# Reading a nanobody interface on a DUF4406 protein

The starting design is a nanobody that sits against a helix of a bacterial DUF4406 domain-containing protein and reaches across to a neighbouring strand. The structures and binding effects described here are all computed estimates, and none has been measured.

Target sequence: MKVYLAGPMTGYVGHNFPAFNYAAKVLRDRGFEVINPAELVEDPTKPWEYYMRRDIPLLCECEAIALLPGWTESRGADLEDSIANALGMPEIIVSDYVAPIDQHNIHGKKEPING

Starting nanobody: QVQLVESGGGLVQAEGSLRLSCLVSGDLFSIAILGWYRQAPGKQREFVARINSNGTIIYADSVRGRFTISKDNSKKTLYLQMGSLQPEDTAVYYCRLNYLGDYWGQGTQVTVSS

A model of the two together, with the target as the first chain:
């Protein structure tokens, strides 16, 4: 099953890449083919629209969307989930695939200044 | 035109229960993502729970195990059963309908006293 990984990046320490990359490894180890947009960021100074225009076609090529914790606070992930729902794509809850002792690996840390 | 009307809010003692309802007009109910958000005084609006068109449910960690979201397609009504309520659950609760865009209700006040 080919899945698109969605979650928050803006306002997180390290753009939340560690959480994305950990989740991608966990899902790949379970036999999923994973599109991980964090692996595809070449220039973090590009605007939100640049990455959304790159990522929405990739989402549309997937069979399901996989949701990281905190996705509801992300404008991009919320939009991607809306598109996935409109396309009838099933949803995968990433935390369901991570053991309780390892949950901290998918919960990123927010930058302290604005919340 | 989609309209959302919340009801069922009120004052309740800690450890008590409330059931919120959201009546939705229009044709999007069965195909949209339906959810509840809340906003406490001085805080940003935060996610509580939602159910998508396929029936997949997601809860915020703070309410998992205490709140239950459900819907009745024939009545075009979204529900939130809130149990084990605590003062921290005090907020205005908003119904959300999302289908490639957002529709919001006007909100219903829930106040949990100790």

Residues are numbered sequentially along each chain, without an antibody numbering scheme. The binder's CDR3 loop runs along the target helix, meeting Asp78, Ser82, Ile83 and Ala86. CDR1 and CDR2 converge on the target's Asn85, and CDR2 also reaches its Trp71, Asp81, Glu91 and Ile93. The binder's framework residue Phe47 rests against the target's Thr72.

Every substitution is in the binder. Each design is compared with the parent sequence, meaning the best one so far.

## CDR3 along the helix

Is Y99L predicted to give a stronger binder, a weaker binder or no change? A much weaker binder. The binder's Tyr99 lies against the target's Ala86, and with leucine there the complex has no reliable placement. A broad aromatic ring may cover this small side chain better than a branched one does.

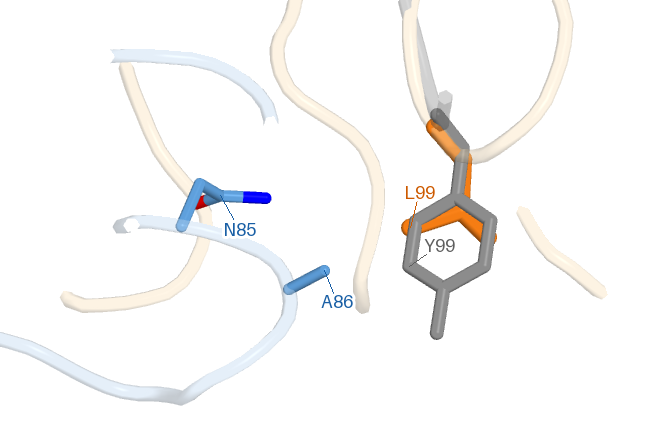
Y99L is overlaid on the earlier design's pose near target Asn85 and Ala86, with the old side chain gray, the new one orange and target residues blue. The close-ups each come from a single predicted structure, whose polar contacts are dashed; the text follows the consensus of the predictions, so the two can differ.

What is the modelled effect of N98K on binding? Strongly unfavourable. The binder's Asn98 hydrogen-bonds to the target's Ser82, while the lysine design settles into no dependable pose. Although acidic target residues lie nearby, a long, charged chain seems a poor replacement for a short amide.

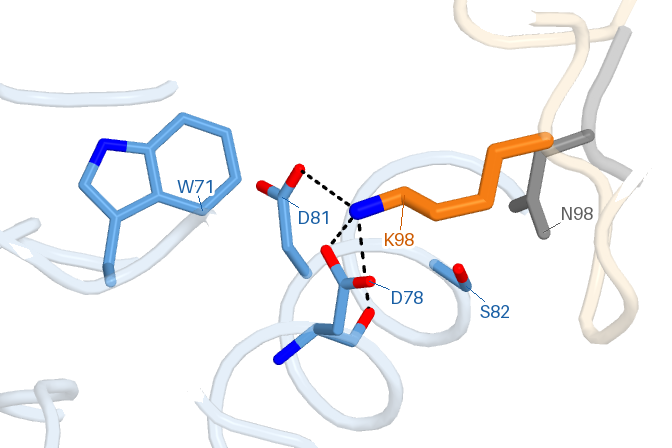
N98K is shown with target Trp71, Asp78, Asp81 and Ser82.

Is the L100D variant expected to bind worse? Yes, far worse. The binder's Leu100 bonds through its backbone to the target's Ser82 and rests its side chain on Ile83 and Ala86. Aspartate leaves the pose uncertain, plausibly because a charge is costly to bury against nonpolar groups.

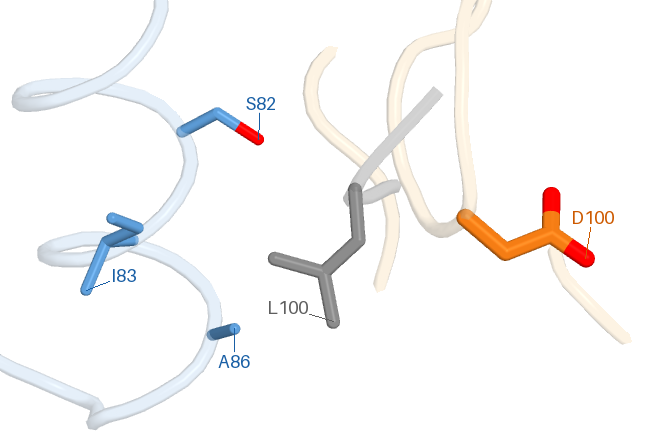
L100D is overlaid on the earlier design's pose beside target Ser82, Ile83 and Ala86.

How would you describe the predicted impact of L100A? Sharply negative, again with no trustworthy pose. Alanine is nonpolar and can still offer a backbone hydrogen bond, so the likely loss is the bulk with which leucine covers the target's Ile83 and Ala86.

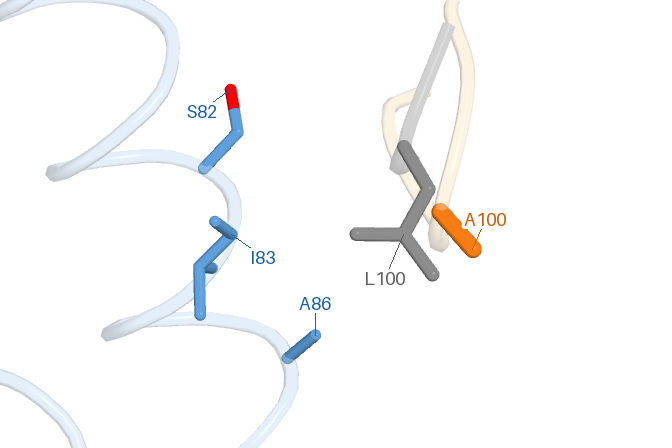
L100A is shown with target Ser82, Ile83 and Ala86.

Does R96H leave binding intact? No, it is predicted to impair it severely. The binder's Arg96 forms a salt bridge with the target's Asp78, and the histidine design cannot be placed with confidence. Shorter and mostly uncharged, histidine probably cannot replace that pairing, or offset the binder's Asp102, which sits near the same target acid.

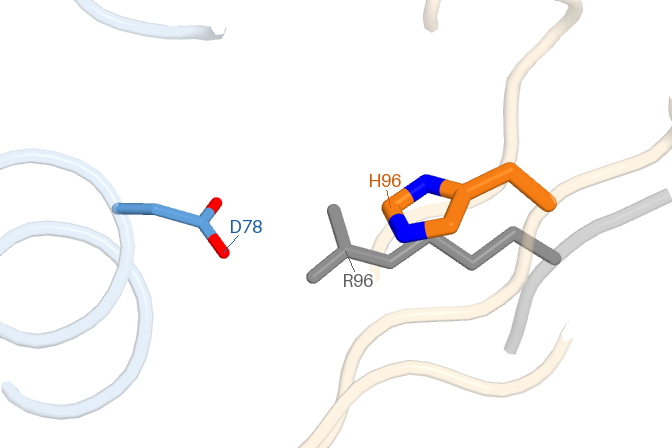
R96H is shown with target Asp78.

## CDR1, CDR2 and the helix surface

Should I31L bind more tightly or more loosely than the parent sequence? Neither; it is predicted to bind about as well. Both isoleucine and leucine hydrogen-bond to the target's Asn85 through their backbone, which presumably makes the swap immaterial. The starting design remains the parent sequence.

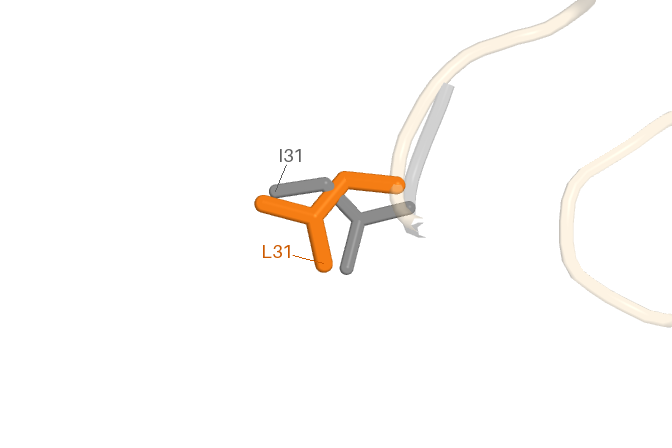
I31L is shown with no target residue close enough to be drawn.

Where does S53M fall: stronger, weaker or unchanged? Much weaker, by prediction. The binder's Ser53 hydrogen-bonds to the target's Asn85 with both backbone and side chain, whereas methionine yields no credible pose. Losing the side-chain hydrogen bond donor may be part of the cause.

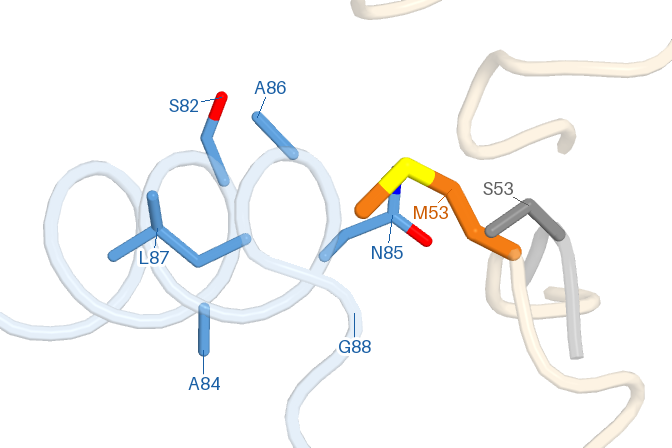
S53M is overlaid on the earlier design's pose near target Ser82, Asn85, Ala86 and Gly88.

What does S53R do to modelled binding? It suffers greatly, and the pose is again unresolved. Arginine can donate hydrogen bonds, so donors alone are not enough. Its broad, flat tip may fit poorly where serine meets the target's Asn85.

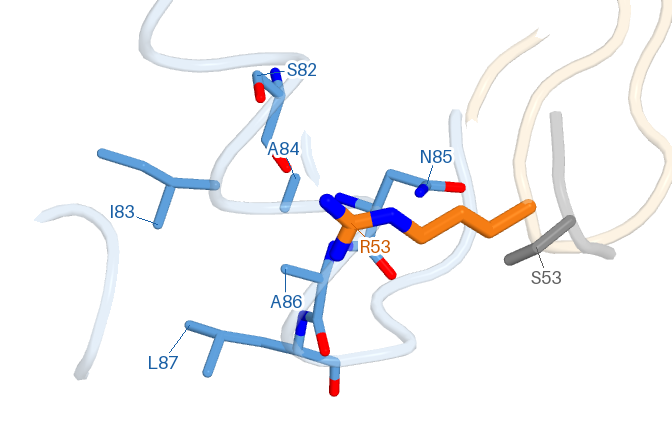
S53R is overlaid on the earlier design's pose near target Ser82, Asn85, Ala86 and Leu87.

Is I33N/R50W/R96A going to bind worse? Yes, far worse in the prediction, with no convincing placement. In the parent sequence, Ile33 leans on the target's Asp81 and Asn85, Arg50 touches Trp71 and pairs with Asp81 and Glu91, and Arg96 pairs with Asp78. The design gives up these charge pairings and a nonpolar contact together, so no single substitution can be blamed.

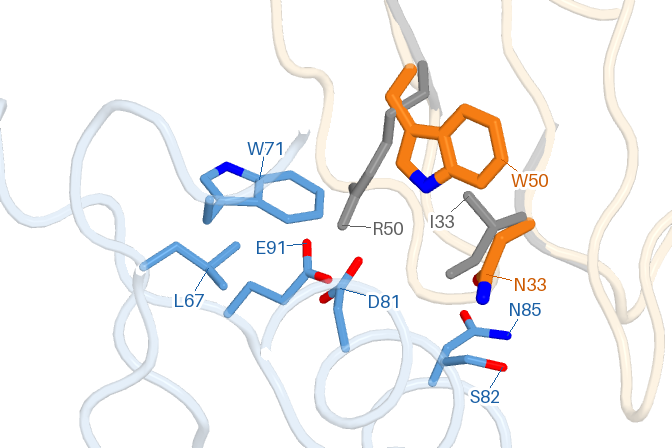
R50W and I33N are overlaid on the earlier design's pose near target Trp71, Asp81, Asn85 and Glu91.

What impact is N98Q likely to have? A strongly negative one is predicted, and the binder has no well-defined pose. Glutamine keeps the amide with which Asn98 bonds to the target's Ser82 but adds a carbon to the chain. This suggests that reach matters here as well as chemistry.

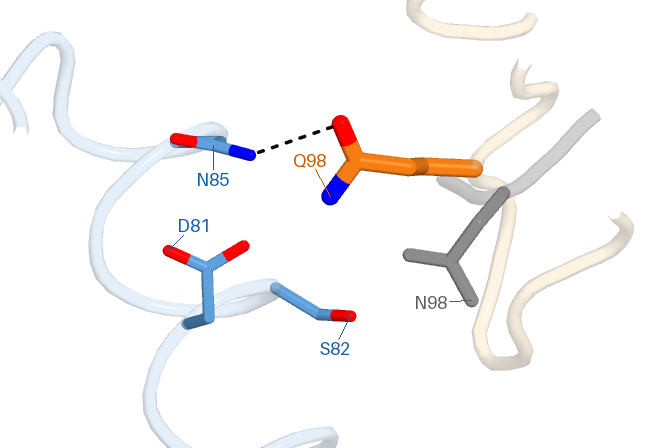
N98Q is shown with target Asp81, Ser82 and Asn85.

Does binding survive S53K? Yes, and it is predicted to improve. Lysine keeps the backbone bond to the target's Asn85. In place of serine's side-chain bond, it lies along Asn85 and bonds to that residue's backbone. A slender chain with a compact donor tip may fit where methionine and arginine do not. S53K is carried forward as the parent sequence.

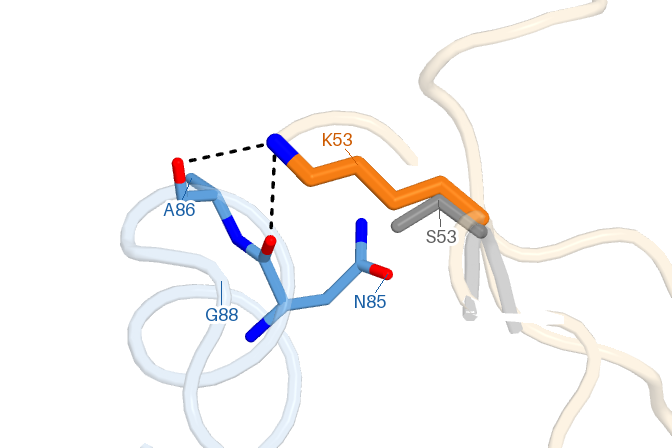
S53K is shown with target Asn85, Ala86 and Gly88.

Does R50H make for tighter or looser modelled binding? Tighter than the parent sequence. Histidine keeps the contact with the target's Trp71 and trades arginine's salt bridges to Asp81 and Glu91 for a hydrogen bond to Glu91. The binder's Asn52 also settles against Glu91. A compact ring may allow a closer fit that outweighs the lost charge. The parent sequence now carries R50H/S53K.

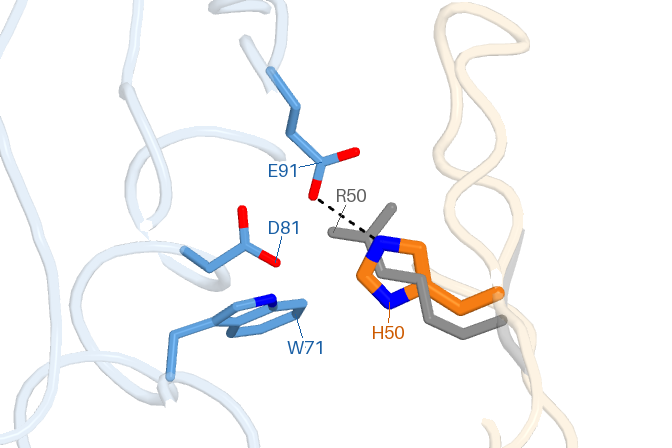
R50H is shown with target Trp71, Asp81 and Glu91.

## The helix and the loop beyond it

Is K53N/N54Q/Y99F stronger, weaker or unchanged? No real change is predicted. Asn53 bonds to both the side chain and backbone of the target's Asn85, but lacks the bond to the Ala86 backbone that Lys53 makes in the parent sequence. Gln54 only touches the target's Gly88, where Asn54 bonds to the backbone, and Phe99 covers Ala86 as tyrosine does.

Elsewhere, the binder's Arg64 gains a salt bridge to the target's Asp96, while its Asn52 loses a hydrogen bond to Glu91. Gains and losses appear to cancel, and the design is not kept.

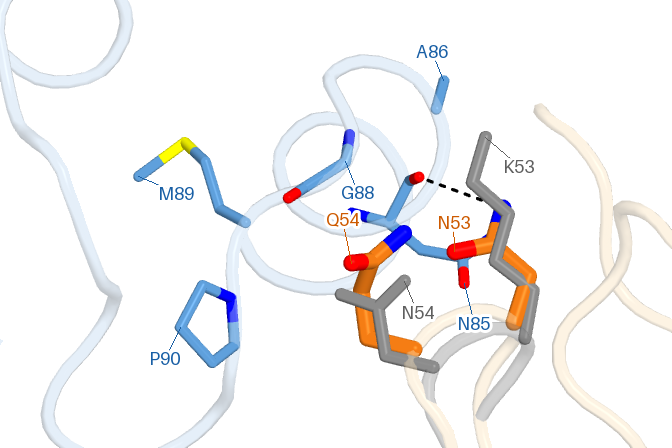
K53N and N54Q are shown with target Asn85, Ala86, Gly88, Met89 and Pro90.

How does T56H/N98R/L100F affect predicted binding? Unfavourably. His56 only grazes the target's Pro90 and Glu91, much as threonine grazes Glu91. Arg98 exchanges the Ser82 hydrogen bond for salt bridges to the target's Asp78 and Asp81. Phe100 covers Ser82, Ile83 and Ala86 but loses the backbone bond to Ser82.

The binder's Tyr99 also leaves Ala86, and Asn52 fits less closely against Glu91. The new charge pairs apparently do not repay these losses.

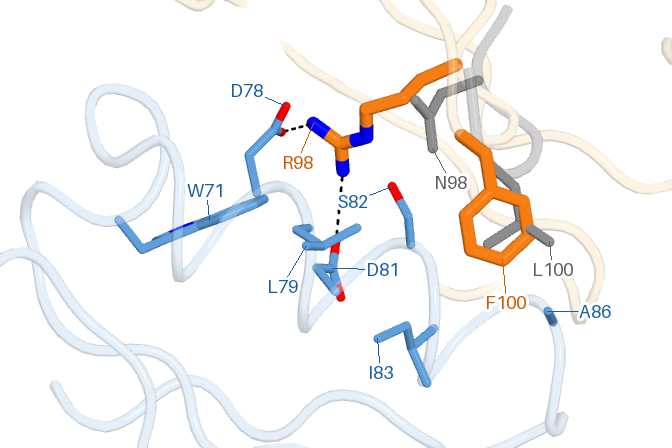
L100F and N98R are shown with target Asp78, Asp81, Ser82, Ile83 and Ala86.

Is N98R alone expected to bind worse? Yes, far worse. Arginine pairs with the target's Asp78 and abandons Ser82, while the binder's Leu100 loses its own bond to Ser82 and its contact with Ala86. Like lysine and glutamine, arginine is longer than asparagine, whose short reach probably helps seat CDR3 on the helix.

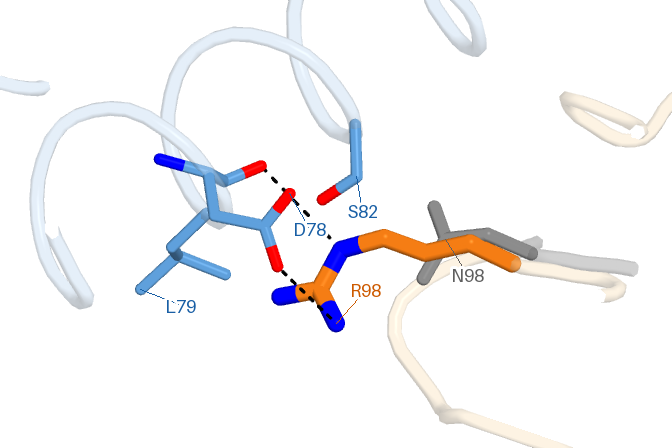
N98R is shown with target Asp78, Leu79 and Ser82.

What is the computed impact of K53N by itself? Strongly negative. Asparagine retains lysine's contacts with the target's Asn85 but loses the bond to the Ala86 backbone, and it lacks the extra Asn85 side-chain bond seen in K53N/N54Q/Y99F. These modest differences do not fully explain so large a drop.

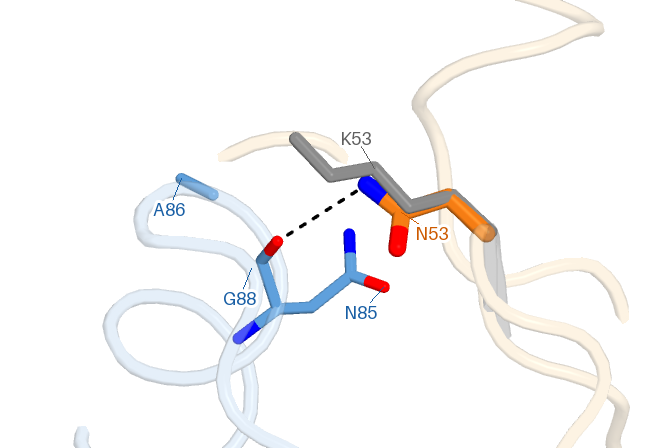
K53N is shown with target Asn85, Ala86 and Gly88.

Does A32K preserve binding? No, the prediction is a severe loss, with no reliable pose. The binder's Ala32 only brushes the target's Asn85, so lost contacts explain little. A long, charged side chain may crowd the interface or disturb CDR1.

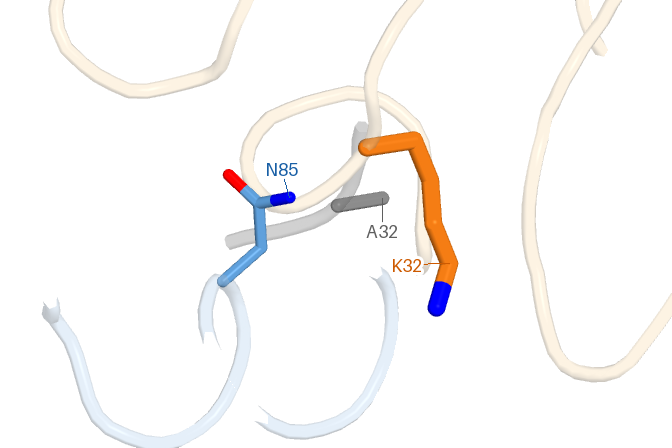
A32K is shown with target Asn85.

Should K53N/N54Q/T56H bind more tightly or more loosely? More tightly, according to the prediction. Asn53 gives up lysine's bond to the target's Ala86 but engages both the side chain and backbone of Asn85. Gln54 bonds to the target backbone at Gly88 and Met89, where Asn54 reaches only Gly88. His56 turns a glancing contact into a hydrogen bond with the target's Glu91 and lies against Glu91 and Ile93, although the binder's Asn52 fits less snugly there.

K53N alone is predicted to be harmful, so the benefit seems to depend on its neighbours, and no single substitution can take the credit. All three join R50H in the parent sequence.

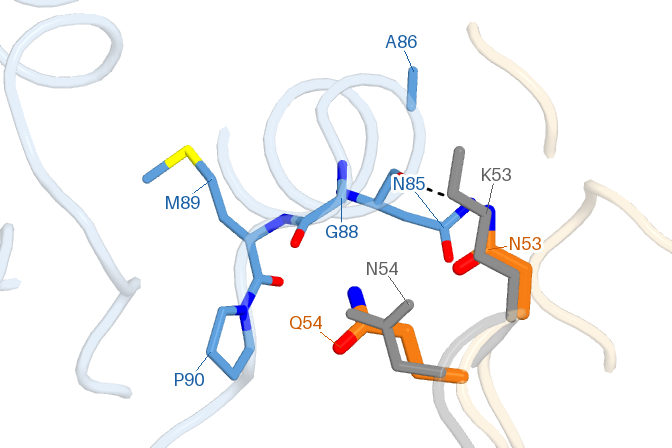
K53N and N54Q are shown with target Asn85, Ala86, Gly88, Met89 and Pro90.

Does L100H give a stronger binder, a weaker one or no change? A weaker one is predicted. Histidine still touches the target's Ile83 and bonds to Ser82 through its side chain, replacing leucine's backbone bond. Meanwhile, the binder's Asn98 loses its bond to Ser82, Tyr99 leaves Ala86, and Gln54 loses its bond to Gly88. The polar ring appears to unsettle the wider fit, so leucine stays.

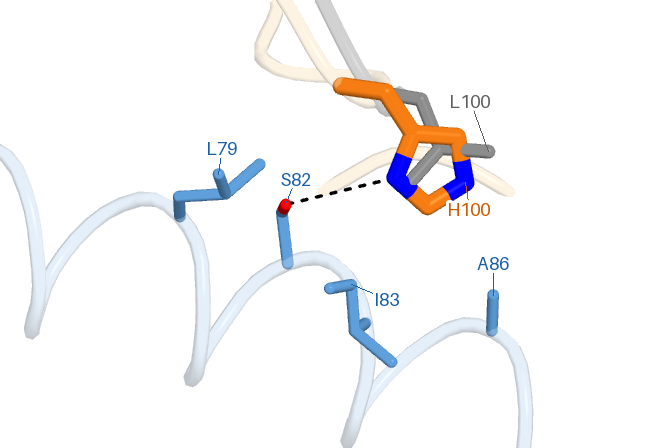
L100H is shown with target Leu79, Ser82, Ile83 and Ala86.

## What this target wants from a binder

The best design carries R50H/S53N/N54Q/T56H, all in CDR2. It is predicted to bind far better than the starting design, and its interface is modelled with confidence.

Final nanobody: QVQLVESGGGLVQAEGSLRLSCLVSGDLFSIAILGWYRQAPGKQREFVAHINNQGHIIYADSVRGRFTISKDNSKKTLYLQMGSLQPEDTAVYYCRLNYLGDYWGQGTQVTVSS

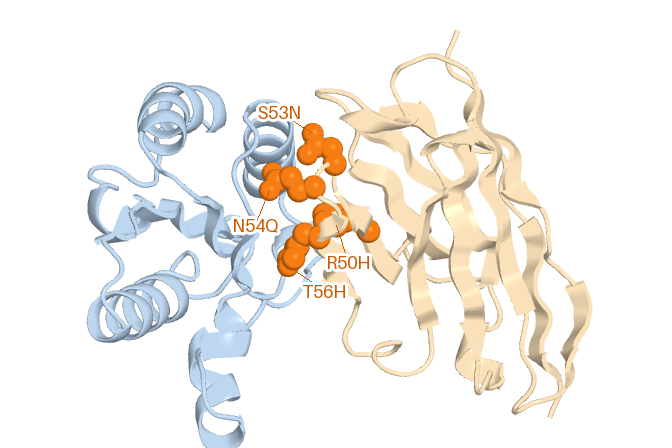
The whole final complex shows the target in pale blue, the binder in pale orange and the side chains that differ from the start as orange spheres.

Along the helix, the predictions favour the original CDR3. That means Arg96 for the target's Asp78, a short amide at binder position 98 for Ser82, an aromatic ring at 99 over Ala86, and leucine at 100 against Ser82 and Ile83.

In CDR2, they favour side chains that combine hydrogen bonding with a close fit. His50 meets the target's Trp71 and Glu91, and Asn52 also bonds to Glu91. Position 53 holds the target's Asn85 with lysine or, better, with asparagine accompanied by Gln54 and His56, which extend the interface from Gly88 to Ile93. The binder's Ile33, Phe47 and Ile58 supply nonpolar contacts, though none is tested alone, and position 31 accepts isoleucine or leucine.

The predictions argue against lysine at binder position 32, methionine or arginine at 53, histidine at 96, longer side chains at 98, leucine at 99, and small or polar residues at 100. Despite the acidic target surface, they do not favour a new salt bridge that comes at the cost of the hydrogen bonds to the target's Ser82.